Biochemist: The target is a DUF218 domain-containing protein from Pseudoalteromonas: MVVVLGAPNDRFGKLSDIARARGEYAAELYHRLSSQGQTHVLCTGGFGEHFNQSPWAHSALQQQYLITQGVERKALLAPTMSRFTFEDALLSQPVLASHAKACLHIVTSGFHLARVASIFDALYSQYRRTYHGCKTPVSACQYQALLVHERKVMARELCNIAAWRAGN

The starting nanobody, numbered sequentially along its chain, is: QVQLVESGGGLVQPGGSLRLSCAASGFTFSDYGFNWYRQVPGQGLEWVTSITTSGKTYYADSVKGRFTVSRDNPKSTVSLQMNSLKPEDTGVYYCMAVHEYYVGNEHWGQGTQVTVSS

This is the structural model for those sequences.
């Protein structure tokens, strides 16, 4: 099972360089895994003012991109309409429940790995998980800004996880 | 009036070679990735190879090292060079164009028969 986490696209539906890098990594991983057995792909991401203002859900755009790279349509699971990283994990639970024995290969960017792992470790503790941080095709300056942002939001995310645990 | 026309199929002996061509018209060729699929009698469609808008290639394990996909954007054609052909490569080969980002936008050719038989 490959889970591809959403990233921004423009208002015309063109994936950002970050989103394309995740899609390309996921397609290569899918081809390696599918040579050993049936492999499915779950794409995440819906709509959002700073994320996706196009006519299509981000997950649908990523699915279209994966098809250009030979991911078969029948391998694509029903996408999730998540607005942010915690929802990527939460809204994927019903879709992934029908594949409960699968190892989850979670694809994101290297800068985002720590926060993604914290969320998925909490919500998917019963699954075997492998986290993949693809290379981020941005300048060193941009990459440091992404790392600074991840550090700033991590405390809030740990609070979100704790609140979810209290309500479950 | 989008068209994809496959050609170059035929009968060939095991170990032989064929070159398939897919001629595209009616859309902006450079905005599309291309897939080759094959239909074996009694089986569903099988993915064979892909070439992206940027020219990156992917191959099914059953054809790696034997098949090479390429695209010629000025001529609006995709080619599939098939070497060391085996009887299990027999089938109808379809070219499929998929838009990089217009969701659901895909086009299929009519197919060309490849028969590998002694």
């Amino acid at each position: 099972m490959v889970v591809v986490l959403g990233a921004p696209n423009d208002r015309f539906g063109k994936l950002s360089d970050i989103a394309r890098a995740r899609g390309e990594y996921a397609a290569e991983l899918y081809h390696r895994l599918s040579s050993q057995g049936q492999t499915h792909v779950l794409c995440t991401g819906g709509f959002g003012e700073h994320f996706n203002q196009s006519p299509w859900a981000h997950s649908a755009l990523q699915q279209q991109y994966l098809i250009t790279q030979g991911v078969e349509r029948k391998a694509l699971l029903a996408p999730t309409m998540s607005r942010f990283t915690f929802e990527d994990a939460l809204l994927s639970q019903p879709v992934l429940a029908s594949h409960a024995k699968a190892c989850l290969h979670i694809v994101t960017s290297g800068f985002h790995l720590a926060r993604v792992a914290s969320i998925f470790d909490a919500l998917y503790s019963q699954y075997r998980r492998t986290y993949h941080g693809c290379k981020t095709p941005v300048s060193a300056c941009q990459y440091q800004a992404l790392l600074v942002h991840e550090r700033k939001v991590m405390a809030r995310e740990l609070c979100n996880i704790a609140a979810w645990r209290a309500g479950n | 009036q989008v068209q994809l026309v496959e050609s170059g199929g035929g009968l060939v002996q095991p170990g032989g070679s064929l070159r398939l061509s897919c001629a595209a018209s009616g859309f902006t060729f450079s905005d599309y990735g291309f897939n080759w699929y094959r239909q074996v009698p009694g089986q569903g469609l099988e993915w064979v190879t892909s070439i992206t808008t940027s020219g990156k290639t992917y191959y099914a394990d059953s054809v790696k090292g034997r098949f090479t996909v390429s695209r010629d954007n000025p001529k609006s054609t995709v080619s599939l060079q098939m070497n060391s052909l085996k009887p299990e490569d027999t089938g109808v080969y379809y070219c499929m164009a998929v838009h990089e980002y217009y969701v659901g936008n895909e086009h299929w050719g009519q197919g060309t028969q490849v028969t590998v038989s002694s």

Structural biologist: All structures and binding effects here are predictions, and experiments might show otherwise.

Biochemist: Is binding lower or higher after Y102R in the binder's CDR3?

Structural biologist: Predicted to be much higher, making this the current lead. Arg102 keeps the backbone hydrogen bond to target Gln64 but loses tyrosine's packing against target Trp56. Binder Tyr101 gains contact with target Phe12, while binder Ser50 stops packing against target Gln69. These shifts don't explain so large a gain.

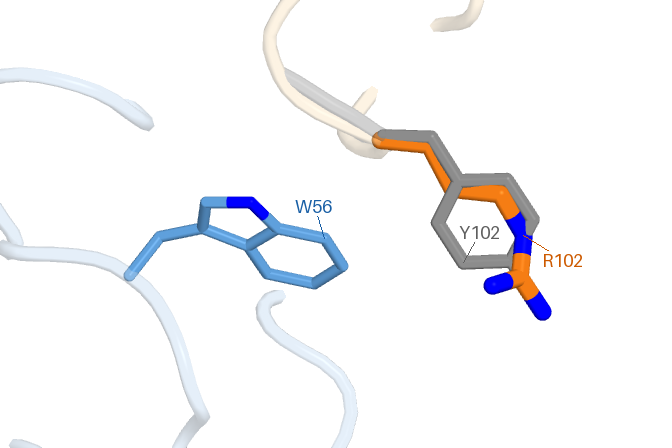
Y102R beside target Trp56, with the old side chain gray, the new one orange and target residues blue. Only one of the repeated predictions is pictured each time, with dashes for its possible hydrogen bonds; the discussion ignores those that don't recur across predictions.

Biochemist: Is K56R/V98A/G104F/E106N a help, a hindrance or neither?

Structural biologist: A major predicted hindrance, with no reliable binding pose. In the lead, CDR2's Lys56 and CDR3's Glu106 form salt bridges with target Glu28 and Arg73. Val98 rests against target Ile67 and Thr68, and Gly104's backbone hydrogen-bonds to target Gln64. Lost charge, reduced packing or phenylalanine's bulk could each contribute.

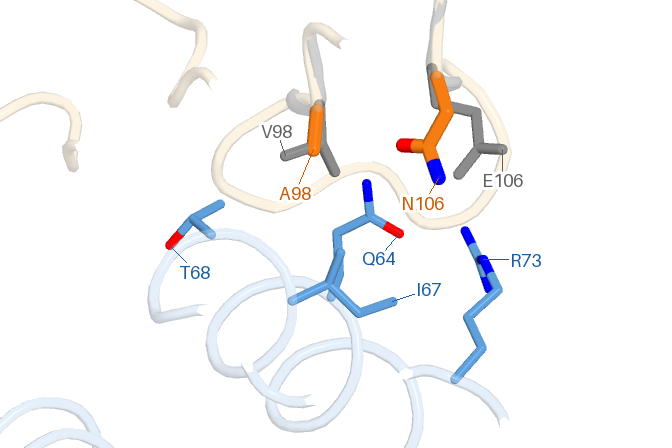
V98A and E106N overlaid on the lead's pose, near target Gln64, Ile67, Thr68 and Arg73.

Biochemist: A colleague thinks E100D/E106D binds more poorly than the current lead. Does it?

Structural biologist: Yes, far more poorly in the prediction, which cannot place it with confidence. These CDR3 glutamates pair with target Arg20 and Arg73 respectively, and Glu100 also lies against target Tyr65. Aspartate keeps the charge but is one carbon shorter, so reach may matter at one or both sites.

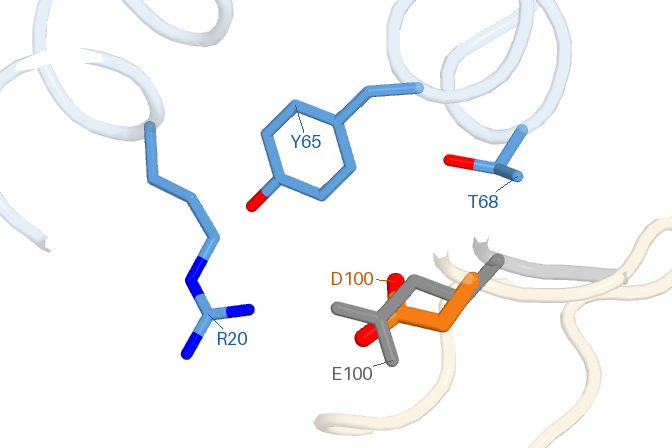
E100D with target Arg20, Tyr65 and Thr68.

Biochemist: Does G33D/N35D/I51G/K56G loosen the binder's hold?

Structural biologist: Yes, the modelled hold is greatly reduced, and the pose becomes uncertain. In the lead, CDR1's Asn35 hydrogen-bonds to the backbone of target Ile67, while Gly33 and CDR2's Ile51 only graze target Thr68. Aspartate cannot donate a hydrogen bond as asparagine does, and Gly56 cannot pair with target Glu28. No single substitution can be blamed.

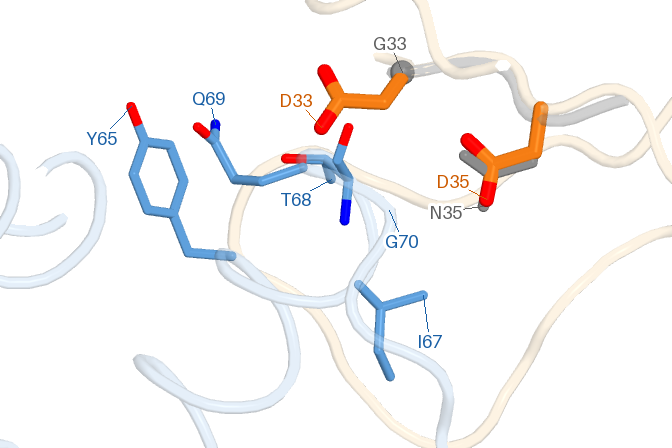
G33D and N35D overlaid on the lead's pose, near target Ile67, Thr68 and Gln69.

Biochemist: Rate S50A/Y58R, both in CDR2, as positive, negative or null for affinity.

Structural biologist: Positive, by prediction, so both carry forward. Ala50 trades serine's hydrogen bond to the backbone of target Gly70 for packing against target Gln69. Arg58 keeps tyrosine's contacts with target Gln69 and Glu28, leaves His31, and reaches Ala27 and the backbone of Glu24. It also takes over the Glu28 salt bridge from binder Lys56. A positive charge plausibly suits this acidic patch, though either substitution could drive the gain.

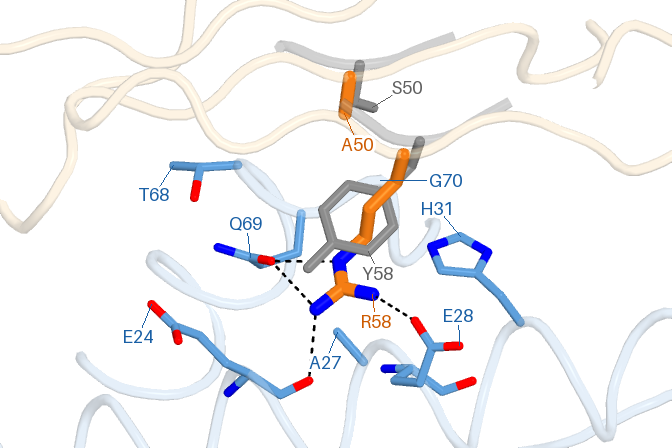
S50A and Y58R with target Glu24, Ala27, Glu28, His31, Gln69 and Gly70.

Biochemist: Classify R58Y/V103P/G104I/E106D: enhancing, neutral or detrimental?

Structural biologist: Enhancing in the model, and it becomes the current lead. Tyr58 gives up arginine's acidic partners but lies against target His31 and Gln69, hydrogen-bonding to the latter. In CDR3, Pro103 keeps valine's contact with target Trp56 and swaps Ala60 and Leu61 for Gln64, perhaps also stiffening the loop. Ile104 merely brushes target Gln64, and both it and Asn105 lose backbone hydrogen bonds there.

Elsewhere, binder Lys56 regains target Glu28, binder Thr52 meets target Gln69, and binder Glu100 adds a backbone hydrogen bond to target Tyr65, while binder Tyr101 leaves target Phe12. The credit cannot be divided. Asp106 still pairs with target Arg73, which suggests E100D was the trouble in the earlier aspartate pair.

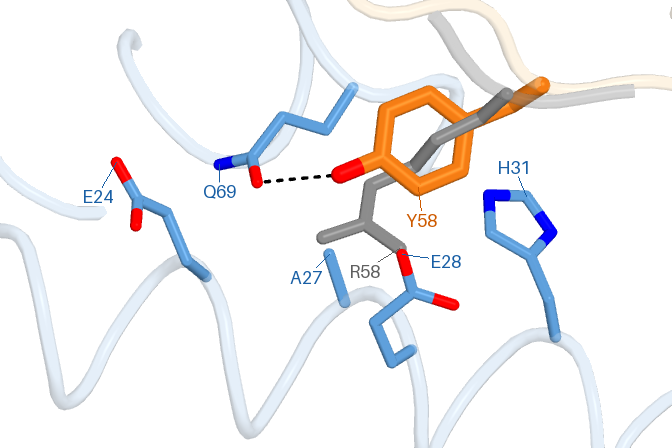
R58Y with target Glu24, Ala27, Glu28, His31 and Gln69.

Biochemist: Does Y58M raise or lower binding?

Structural biologist: It lowers predicted binding, so tyrosine stays. Methionine still touches target His31 but loses both the packing and the hydrogen bond with Gln69. Hydrophobic contact with the histidine alone seems insufficient.

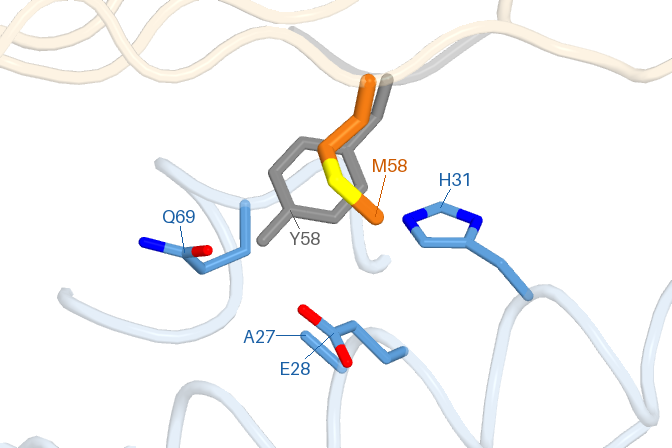
Y58M with target Glu28, His31 and Gln69.

Biochemist: What is your verdict on Y58K/P103V?

Structural biologist: Neither help nor hindrance in the prediction, so the lead stands. Lys58 loses target His31 and the Gln69 hydrogen bond, but still packs against Gln69 and pairs with Glu28, while binder Lys56 switches to target Glu24. Val103 leaves target Gln64, contacts Trp56, Ala60 and Leu61, and adds a backbone hydrogen bond to Trp56. Binder Ala50 and Thr52 lose target Gln69. Gains and losses may cancel.

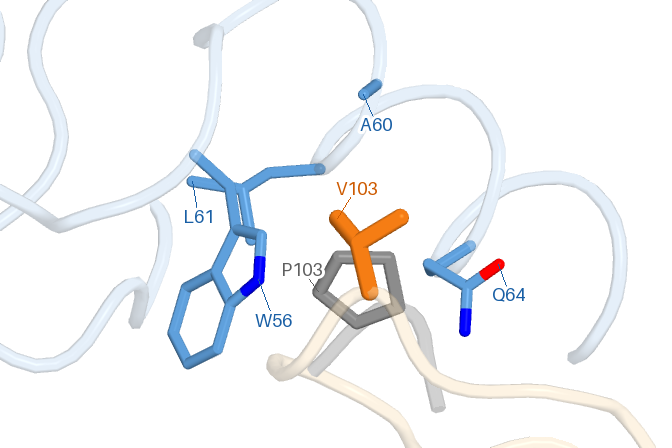
P103V with target Trp56, Ala60, Leu61 and Gln64.

Biochemist: Would my colleague be right to expect weaker binding from A50K?

Structural biologist: Yes, it is predicted to be far weaker, with no dependable pose. Ala50 sits against target Gln69, and serine there bonded to the neighboring backbone. Both are small, so a long, charged lysine probably finds too little room.

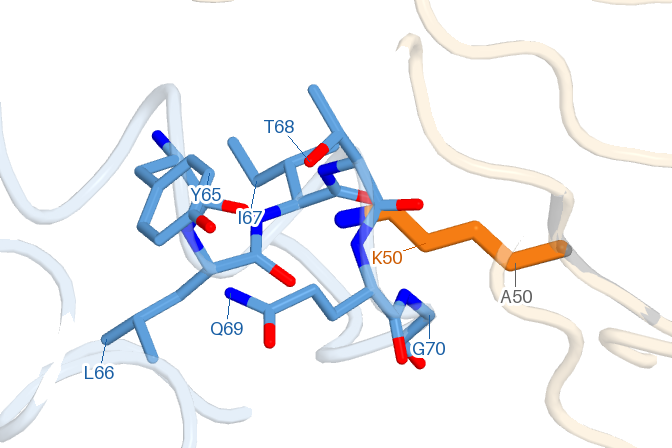
A50K overlaid on the lead's pose, near target Thr68, Gln69 and Gly70.

Biochemist: Does G33N/Y101K reduce the hold on the target?

Structural biologist: Yes, the computed hold drops sharply, leaving no convincing complex. Tyr101 in CDR3 lies against target Gly13 and Lys14, where another lysine would replace a flat ring with a potentially repulsive charge. Asn33 might also crowd target Thr68. Either could be responsible.

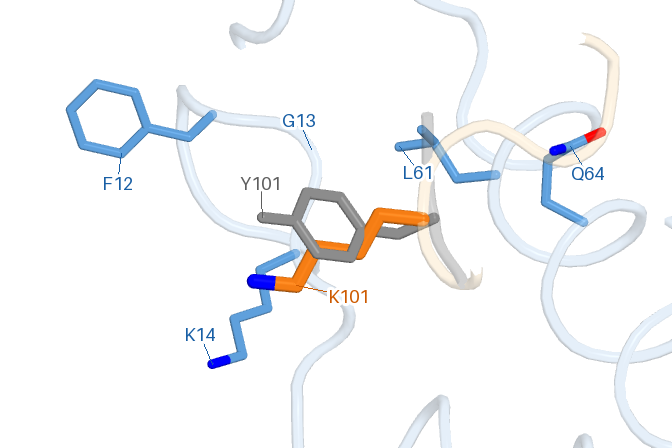
Y101K overlaid on the lead's pose, near target Phe12, Gly13 and Lys14.

Biochemist: How do you rate A50L/Y58K/P103I/D106T for affinity?

Structural biologist: Strongly negative, the model suggests, and it settles on no clear pose. Leu50 adds bulk beside target Gln69, Thr106 removes the charge facing target Arg73, and Ile103 changes the shape presented to target Trp56 and Gln64. Lys58 was tolerated in another combination, so the others are likelier causes.

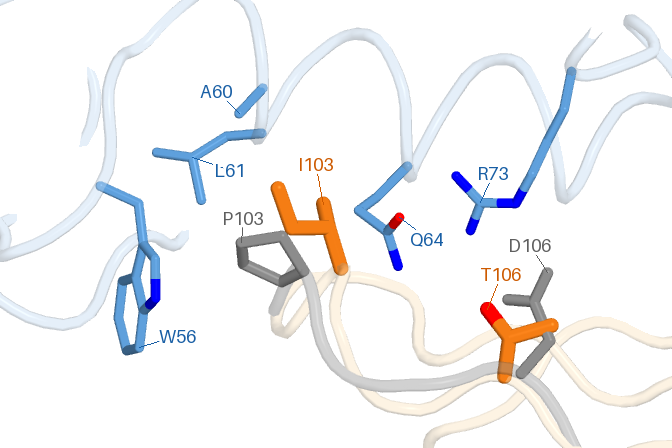
P103I and D106T overlaid on the lead's pose, near target Trp56, Gln64 and Arg73.

Biochemist: Is Y58T enhancing, neutral or detrimental?

Structural biologist: Detrimental, as modelled. Threonine keeps target His31 and hydrogen-bonds to the backbone of Gln69, but no longer packs against that residue. Binder Lys56 gains a hydrogen bond to target Gln69, while binder Thr52 loses contact with it and binder Glu100 loses its backbone bond to target Tyr65. Tyrosine, arginine and lysine at 58 all pack against Gln69, whereas methionine and threonine don't, so that packing may be what matters.

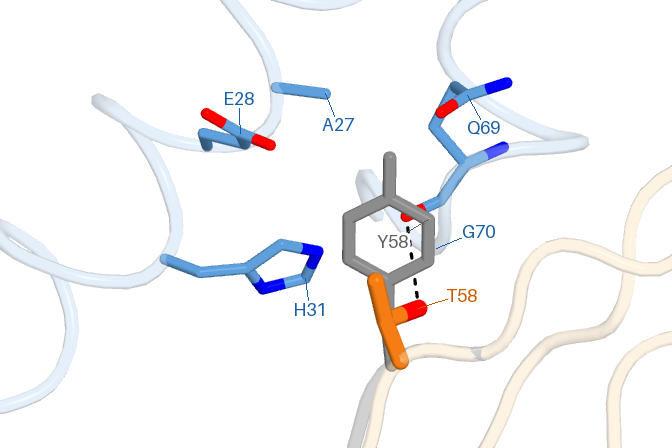
Y58T with target His31, Gln69 and Gly70.

Biochemist: Is binding lower or higher with Y101Q?

Structural biologist: Much lower in the prediction, with no trustworthy pose. This substitution stands alone and adds no charge, so the likely cost is losing the aromatic ring against target Gly13 and Lys14. Glycine leaves the backbone exposed, a surface that a flat ring covers well.

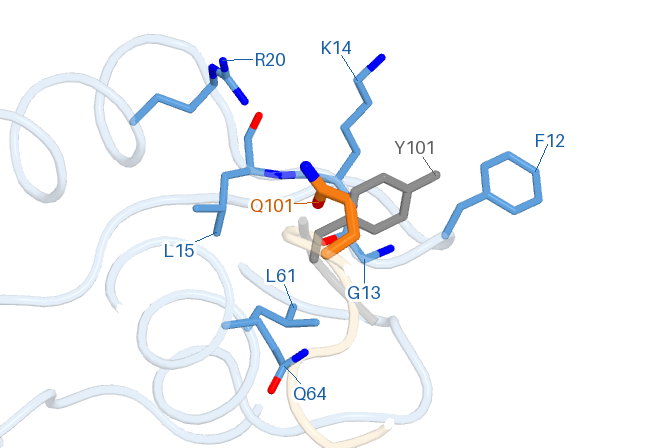
Y101Q overlaid on the lead's pose, near target Phe12, Gly13 and Lys14.

Biochemist: Does I51S/V98Q/R102M/D106Y help, hinder or do neither?

Structural biologist: It is predicted to hinder severely, and its placement is unresolved. Gln98 puts a polar group where valine meets target Ile67 and Thr68, and Tyr106 cannot form the salt bridge with target Arg73. Met102 replaces an arginine that in this lead rests against target Trp56, and Ser51 shrinks a residue with little target contact. Their effects cannot be separated.

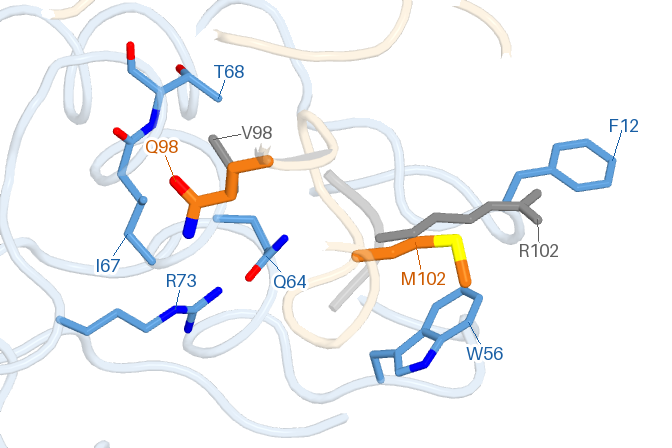
V98Q and R102M overlaid on the lead's pose, near target Trp56, Gln64, Ile67 and Thr68.

Biochemist: My colleague suspects P103R binds more poorly than the current lead. Do you agree?

Structural biologist: Yes, predicted binding is far poorer, and no credible pose emerges. Proline nestles against target Trp56 and Gln64, and valine also fitted here. A long, charged arginine probably suits this partly hydrophobic surface badly.

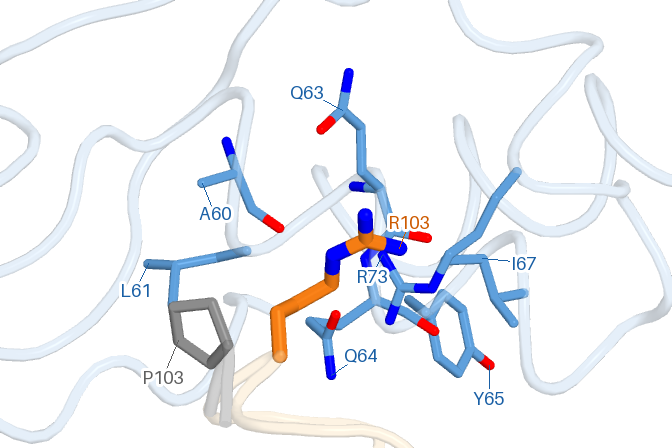
P103R overlaid on the lead's pose, near target Ala60, Leu61 and Gln64.

Biochemist: Which design is best overall?

Structural biologist: The one carrying S50A/Y102R/V103P/G104I/E106D, with Tyr58 restored. It has a confidently modelled interface and is predicted to bind far better than the start.

Its sequence is: QVQLVESGGGLVQPGGSLRLSCAASGFTFSDYGFNWYRQVPGQGLEWVTAITTSGKTYYADSVKGRFTVSRDNPKSTVSLQMNSLKPEDTGVYYCMAVHEYRPINDHWGQGTQVTVSS

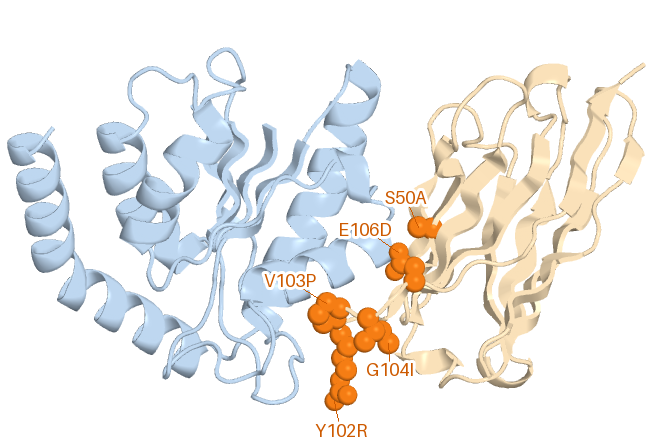
The final complex, with the target pale blue, the binder pale orange and side chains that differ from the start as orange spheres.

Biochemist: What does this target want from a binder?

Structural biologist: The predictions favor a CDR3 that hydrogen-bonds to target Gln64 through its backbone at 99 and 102. They favor tyrosine at 101 against the target's Gly13 and Lys14, and arginine at 102 and a compact, nonpolar residue at 103 beside its Trp56. The best design also keeps Glu100 facing target Arg20 and an acid at 106 facing target Arg73.

Around the target's Ile67 to Gln69, they favor a small residue at 50 and a side chain at 58 that packs against Gln69, such as tyrosine. Binder Asn35, Val98 and Lys56 hold target Ile67, Thr68 and Glu28, and framework Trp47 covers target His31, Gly70 and Glu72, though none was tested alone.

The predictions argue against lysine at 50, arginine at 103, methionine or threonine at 58, and losing the ring at 101. Shortening Glu100 or removing the charge at 106 also looks risky, but that evidence comes only from combined substitutions.